The starting design was a 63-residue minibinder with three helices, set against the strands and an adjoining loop of an acyl-CoA thioesterase from Chloroflexota. All structures and binding effects described here were computed by a prediction model, not measured in a laboratory.

Target sequence: MNPYRFNTPITVRYGDLDPQWHVNNARFLTFAEQARFAYLMELGLFDGKSFWDLPLIVGDIHCRYLVPIDPGVTVVISTGIVSIGNKSLVMGSMITSDDGKVVHAEIETVMVAYDYRTKKAVLVSDELRSTFETYEGKPFSKAER

Starting design: SRPLTPAEMDLFMELAREDPDAVVDYLEAKAAEAGEELGSRVFVFTPEDVRELREMVRRRAAQ

Predicted starting complex, target first:
Amino acid sequence: MNPYRFNTPITVRYGDLDPQWHVNNARFLTFAEQARFAYLMELGLFDGKSFWDLPLIVGDIHCRYLVPIDPGVTVVISTGIVSIGNKSLVMGSMITSDDGKVVHAEIETVMVAYDYRTKKAVLVSDELRSTFETYEGKPFSKAER
Amino acid sequence: SRPLTPAEMDLFMELAREDPDAVVDYLEAKAAEAGEELGSRVFVFTPEDVRELREMVRRRAAQ
């Protein structure tokens, strides 16, 4: 079952393929990146011009590669929020076939609330947290650590 | 320095979901050890890193 409601369709191009005619594993992460930016734009957190206005960086990203993606298809990347800490959050993505019957990959990304001048993690603002909670329709509790 | 096994990857993701701030604290500590700034490069978790992260998360949960 796909837990994420925000969908980003991506058409697989021949430039995305490895020598075995499957999508290069590194491209799964590129697709996830595209979907993350699309998600943030939908929420009004990113205007598509400069990531410097978005006070988040990727701290870590993990991908479970389940089923290779064949050439010439459209895939759908579904994206949402899994959890929010005090200075971080986890975004989740699922890459599926267009009809949703094949799960190609499951991706989770640890995002860090970040101050680009100091190069340090900062607290997730109440405004940022509220934006995610409003869109996802559920609360994400602050950690008390 | 080998890749994480599927079980180790699952453990990492469970730890990250439970306490994403612990992951950030771990990354900050590793950057400091290397004399680097957080976010200056991609950090690749080793099996040892995942075990250390688990201990950190366990300790934080006990508080």

In the binder's first helix, Asp10 and Arg17 formed salt bridges with target Arg64 and Glu108, respectively, while Phe12 and Met13 rested against target His62. Binder Pro20 and Asp21 opened the second helix with hydrogen bonds to target Ser88. Further along, binder Val23, Val24 and Leu27 covered target Val110, Val112 and Gly59, and binder Asp25 and Glu28 paired with target Lys87. In the loop that followed, binder Glu37 paired with target Lys119, Leu38 met target Tyr114, and Phe45 lay against target Asp60.

Each candidate was made by editing the best binder so far, called the parent, and was compared with it.

## Candidate 1

Phe43Leu was predicted to bind worse than the parent and was dropped. Phe43, in the binder's loop, had only grazed target Asp60, yet the leucine variant could not be placed reliably on the target. So slight a contact does not explain the loss.

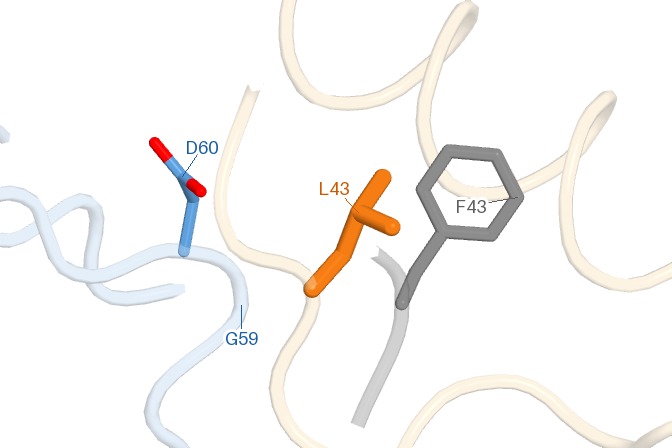
Phe43Leu near target Gly59 and Asp60, with the old side chain in gray, the new one in orange and target residues in blue. The close-ups each come from a single predicted structure, whose polar contacts are dashed; some don't hold up in repeat predictions, and the text doesn't count them.

## Candidate 2

Gly39Pro left predicted affinity about the same, so the parent stayed. The loop glycine had hardly reached target Ile57, whereas the proline ring lay against both Ile57 and Tyr114. However, binder Glu37 lost its salt bridge and binder Leu38 lost its packing against target Tyr114 and Ala121, so gains and losses may have cancelled.

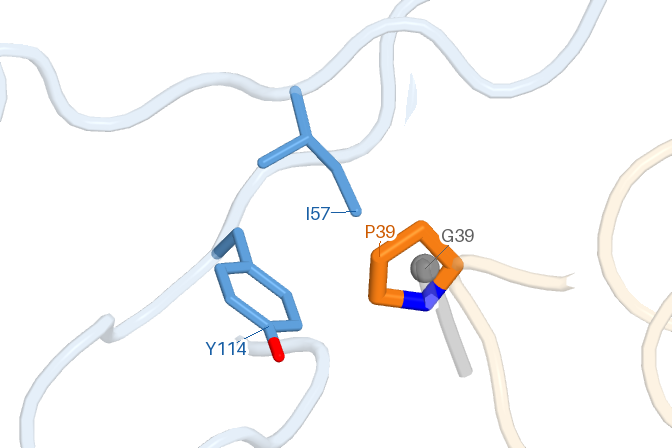
Gly39Pro beside target Ile57 and Tyr114.

## Candidate 3

Arg17Asn underperformed in silico and was not kept. From the first helix, the arginine had touched target Val82, paired with Glu108 and made a backbone hydrogen bond to Ser83. The variant had no dependable binding position, but asparagine may simply be too short to reach target Glu108.

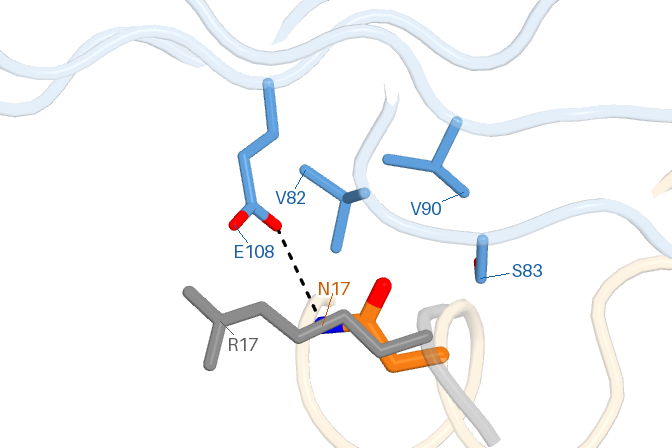
Arg17Asn with target Val82, Ser83, Val90 and Glu108.

## Candidate 4

With Asp21Trp, predicted affinity was far lower, and the parent was retained. The aspartate had nestled against the target loop from Gly85 to Lys87, hydrogen bonding to the backbone of Asn86, Lys87 and Ser88. A small carboxylate suits such a run of backbone amides, and a bulky indole probably could neither fit nor replace those bonds. The variant's placement was uncertain.

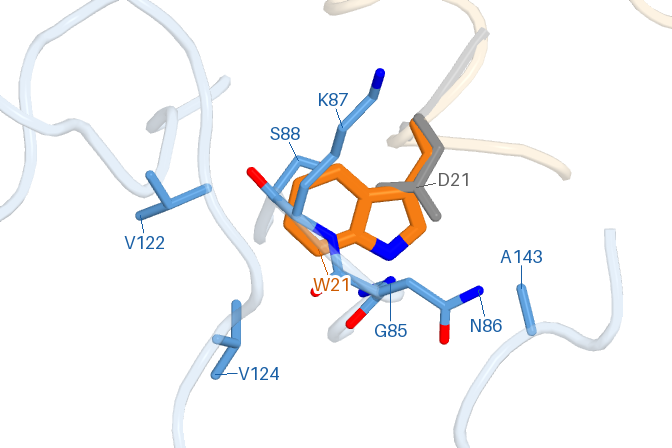
Asp21Trp laid onto the parent's pose, with target residues including Gly85, Asn86, Lys87 and Ser88.

## Candidate 5

Phe45Trp outperformed the parent in silico and replaced it. The loop phenylalanine had only rested against target Asp60, while tryptophan kept that contact and added a hydrogen bond. An aromatic ring with an NH donor plausibly suited the acidic neighbor well enough to outweigh a lost contact between binder Leu38 and target Ala121.

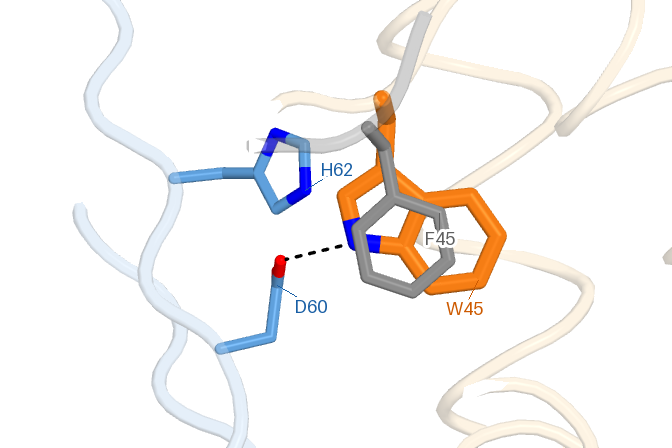
Phe45Trp beside target Asp60 and His62.

## Candidate 6

Leu27Val was predicted to bind worse and was set aside. Leucine had extended from the second helix to target Gly59, but the shorter valine held no consistent contact. Glycine has no side chain to meet a partner halfway, so reach may have mattered in this parent. Binder Phe12 also lost target Asp60, although binder Trp45 gained target His62.

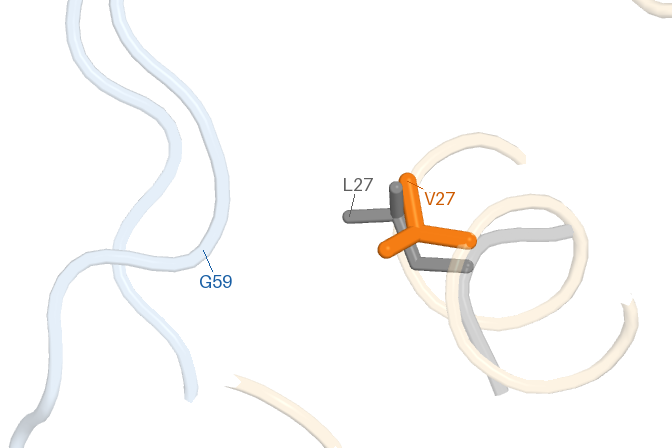
Leu27Val opposite target Gly59.

## Candidate 7

Phe12Thr + Pro20Thr + Leu27Ser underperformed by a wide margin in silico and was discarded. The original residues had met target Asp60 and His62, Ser88, and Gly59, respectively, and the variant found no reliable position. Exchanging three nonpolar side chains for small polar ones probably weakened packing, though no single edit could be blamed.

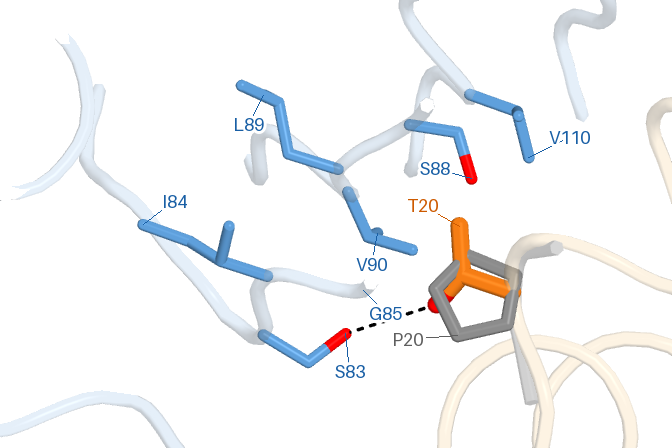
Pro20Thr among target residues including Ser83, Ser88, Val90 and Val110.

## Candidate 8

Predicted affinity was lower for Ala7Glu + Met13Phe + Trp45Tyr, leaving the parent in place. Binder position 7 had no lasting contact before or after. Phe13 reached target Arg64 and Glu108 as well as His62, while Tyr45 stayed against target Asp60 without the hydrogen bond. Losing that bond may have contributed, but the edits were not tested separately.

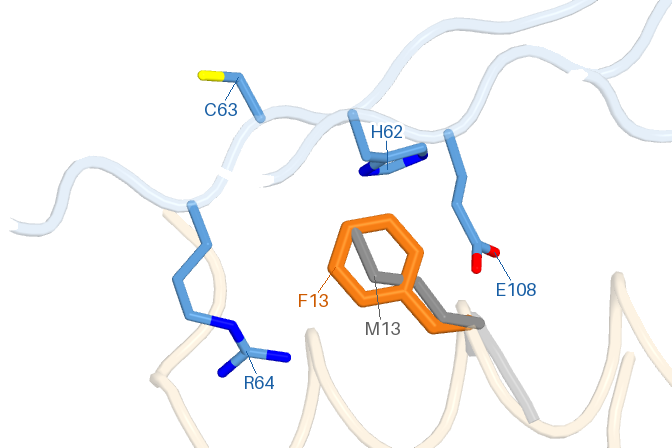
Met13Phe with target His62, Cys63, Arg64 and Glu108.

## Candidate 9

Leu27Ala + Glu37Asp was predicted to bind far worse and was dropped. Alanine no longer reached target Gly59, and Asp37 still touched target Lys119 but lost the salt bridge. Both edits shortened a side chain, and either could have been costly. A new hydrogen bond from binder Glu28 to the backbone of target Ala121 evidently did not compensate.

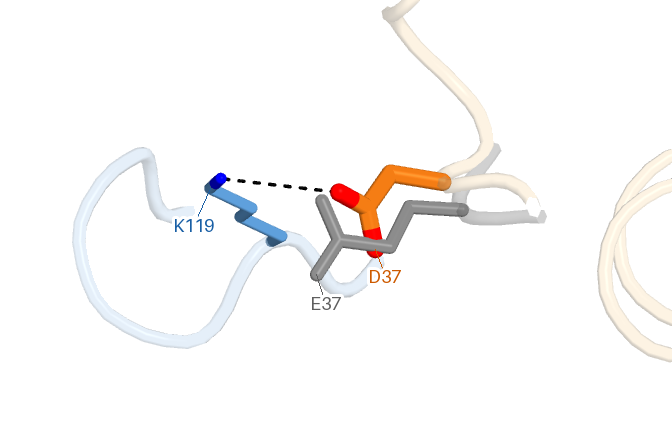
Glu37Asp beside target Lys119.

## Candidate 10

Ala16Ile + Leu27Glu underperformed in silico, and neither edit was kept. Alanine had only skimmed the target from the first helix, whereas isoleucine settled against target His62, Val90 and Val110. Glu27, however, put a negative charge near target Asp60, a plausible source of repulsion. Binder Phe12 and Val23 also lost target Asp60 and Val110, respectively. The effect of isoleucine alone remained unknown.

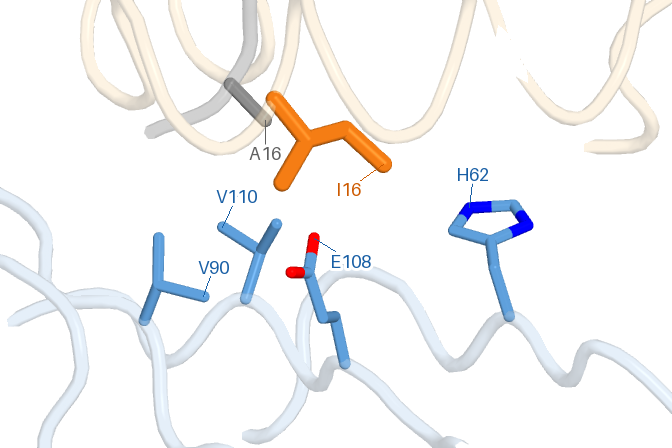
Ala16Ile with target His62, Val90, Glu108 and Val110.

## Candidate 11

Predicted affinity was higher for Ala16Thr + Arg41Lys, which became the parent. Threonine made contact with target His62, while binder position 41 had no stable partner as either residue. Binder Leu27 shifted from target Gly59 to Asp60, and binder Phe12 and Val23 lost target Asp60 and Val110, respectively. Filling space beside the histidine is the more visible explanation, although the two edits were not separated.

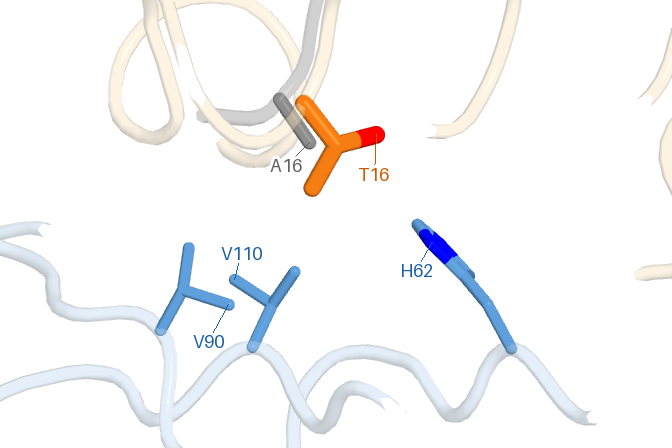
Ala16Thr with target His62, Val90 and Val110.

## Candidate 12

Pro20Leu was predicted to bind far worse, so proline stayed. It had rested against target Val90 and made a backbone hydrogen bond to Ser88, and the variant could not be positioned with confidence. Proline is compact and rigid, and at the start of the second helix it may have held binder Asp21 in line with the target loop.

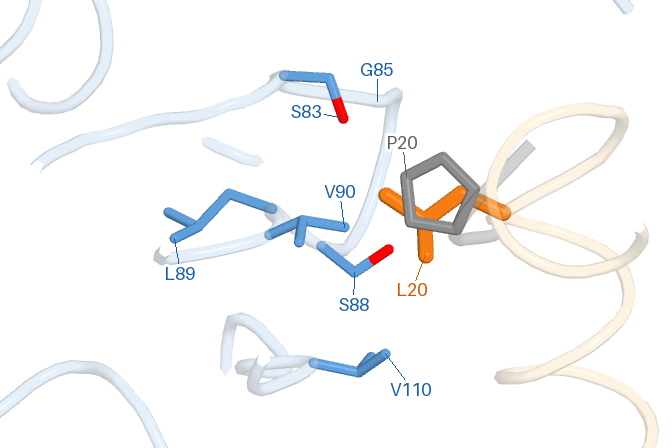
Pro20Leu among target residues including Ser83, Gly85, Ser88 and Val90.

## Candidate 13

For Phe12Arg + Asp21Ser + Phe43Asp, predicted affinity was far lower, and the parent was unchanged. No trustworthy arrangement of the complex emerged. Serine probably could not reproduce the aspartate's hydrogen bonds to the target loop. The other edits put charges where phenylalanines had met target His62 and brushed Asp60, so any of the three may have contributed.

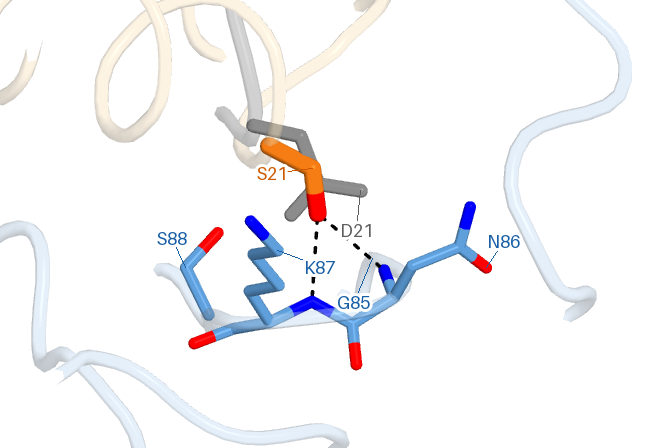
Asp21Ser with target Gly85, Asn86, Lys87 and Ser88.

## Candidate 14

Phe12Leu was predicted to bind better and was carried forward. Leucine preserved the contact with target His62, and binder Thr16 gained a hydrogen bond to that histidine, although binder Asp21 lost its packing against target Lys87. The smaller nonpolar side chain may have given the threonine and histidine room to align.

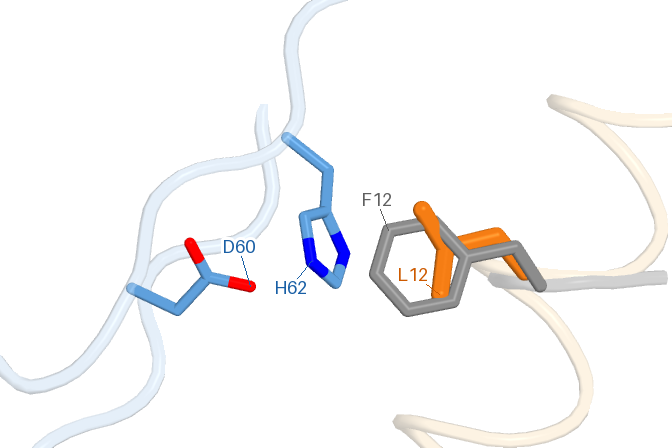
Phe12Leu beside target Asp60 and His62.

## Candidate 15

Arg17Gln + Leu27Val + Val42Ile outperformed the parent in silico, and all three edits were kept. Glutamine retained the contacts with target Val82 and Ser83 and replaced the salt bridge to Glu108 with a hydrogen bond, suggesting that reach and polarity mattered more than charge. Val27 only brushed target Gly59 and Asp60, and binder position 42 still had no regular contact.

Elsewhere, binder Asp21, Val23 and Leu38 gained packing against target Lys87, Asp60 and Ile57, respectively. Binder Met13 lost target His62, and binder Glu28 lost its salt bridge. Leu27Val alone had lowered predicted affinity in an earlier parent, so its cost was either offset or absent here.

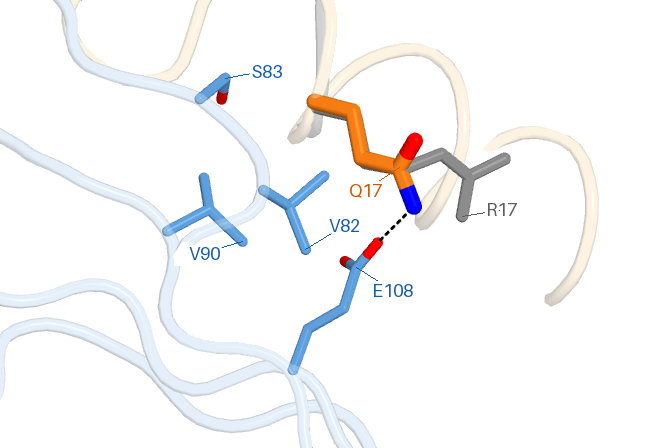
Arg17Gln with target Val82, Ser83, Val90 and Glu108.

## Candidate 16

Asp25His lowered predicted affinity and was not adopted. The aspartate in the second helix had formed a salt bridge with target Lys87, whereas histidine made no persistent contact. Binder Asp21 and Val24 also lost their packing against that lysine, though binder Gln17 gained some against target Glu108. The negative charge probably helped hold the flexible lysine against the binder.

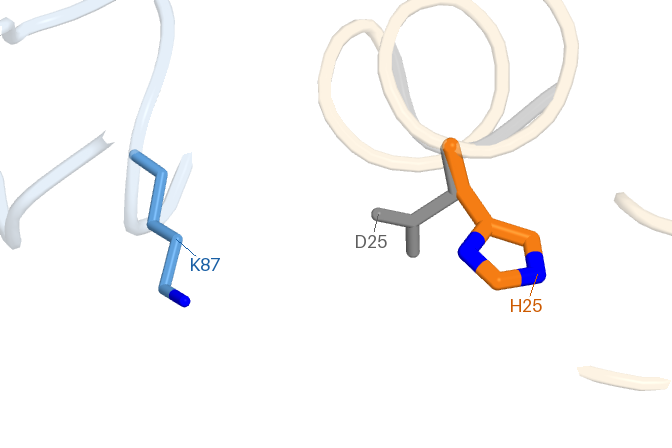
Asp25His beside target Lys87.

## Candidate 17

Trp45Arg was predicted to bind about as well as the parent, which was retained. Arginine exchanged the tryptophan's hydrogen bond and packing at target Asp60 for a salt bridge, apparently a comparable way to engage the carboxylate. Binder Met13 gained target His62 and Cys63, while binder Val23 lost target Asp60.

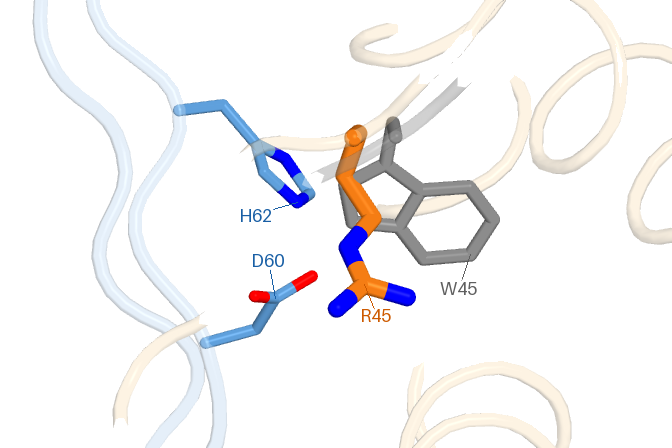
Trp45Arg beside target Asp60 and His62.

## The resulting design

Candidate 15 was the best overall. It carried Phe12Leu + Ala16Thr + Arg17Gln + Leu27Val + Arg41Lys + Val42Ile + Phe45Trp and was predicted to bind far better than the starting design. Its interface was modelled with confidence and also included backbone hydrogen bonds from binder Arg60 and Gln63 to target Arg145.

Final design: SRPLTPAEMDLLMELTQEDPDAVVDYVEAKAAEAGEELGSKIFVWTPEDVRELREMVRRRAAQ

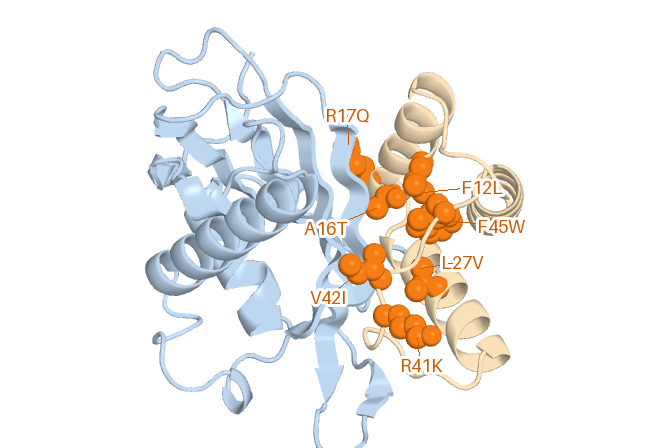
The whole final complex, with the target in pale blue, the binder in pale orange and side chains that differ from the start as orange spheres.

## What the target wants from a binder

The predictions favored proline at binder position 20 and aspartate at 21, facing the target segment from Gly85 to Ser88, with an acidic residue at 25 to pair with target Lys87. Along the first helix, they preferred leucine to phenylalanine at 12 beside target His62, which a threonine at 16 also engaged. Binder position 17 appeared to need a polar side chain long enough to reach target Glu108, such as arginine or glutamine. At binder position 45, tryptophan and arginine served about equally, each bonding to target Asp60.

The predictions argued most clearly against bulky replacements at binder positions 20 and 21, and also against asparagine at 17, histidine at 25 and leucine in place of Phe43. Binder position 27 was best left as leucine, or as valine in the context of the final design. Alanine, serine and glutamate there appeared only in combinations predicted to bind worse, with glutamate bringing a like charge close to target Asp60.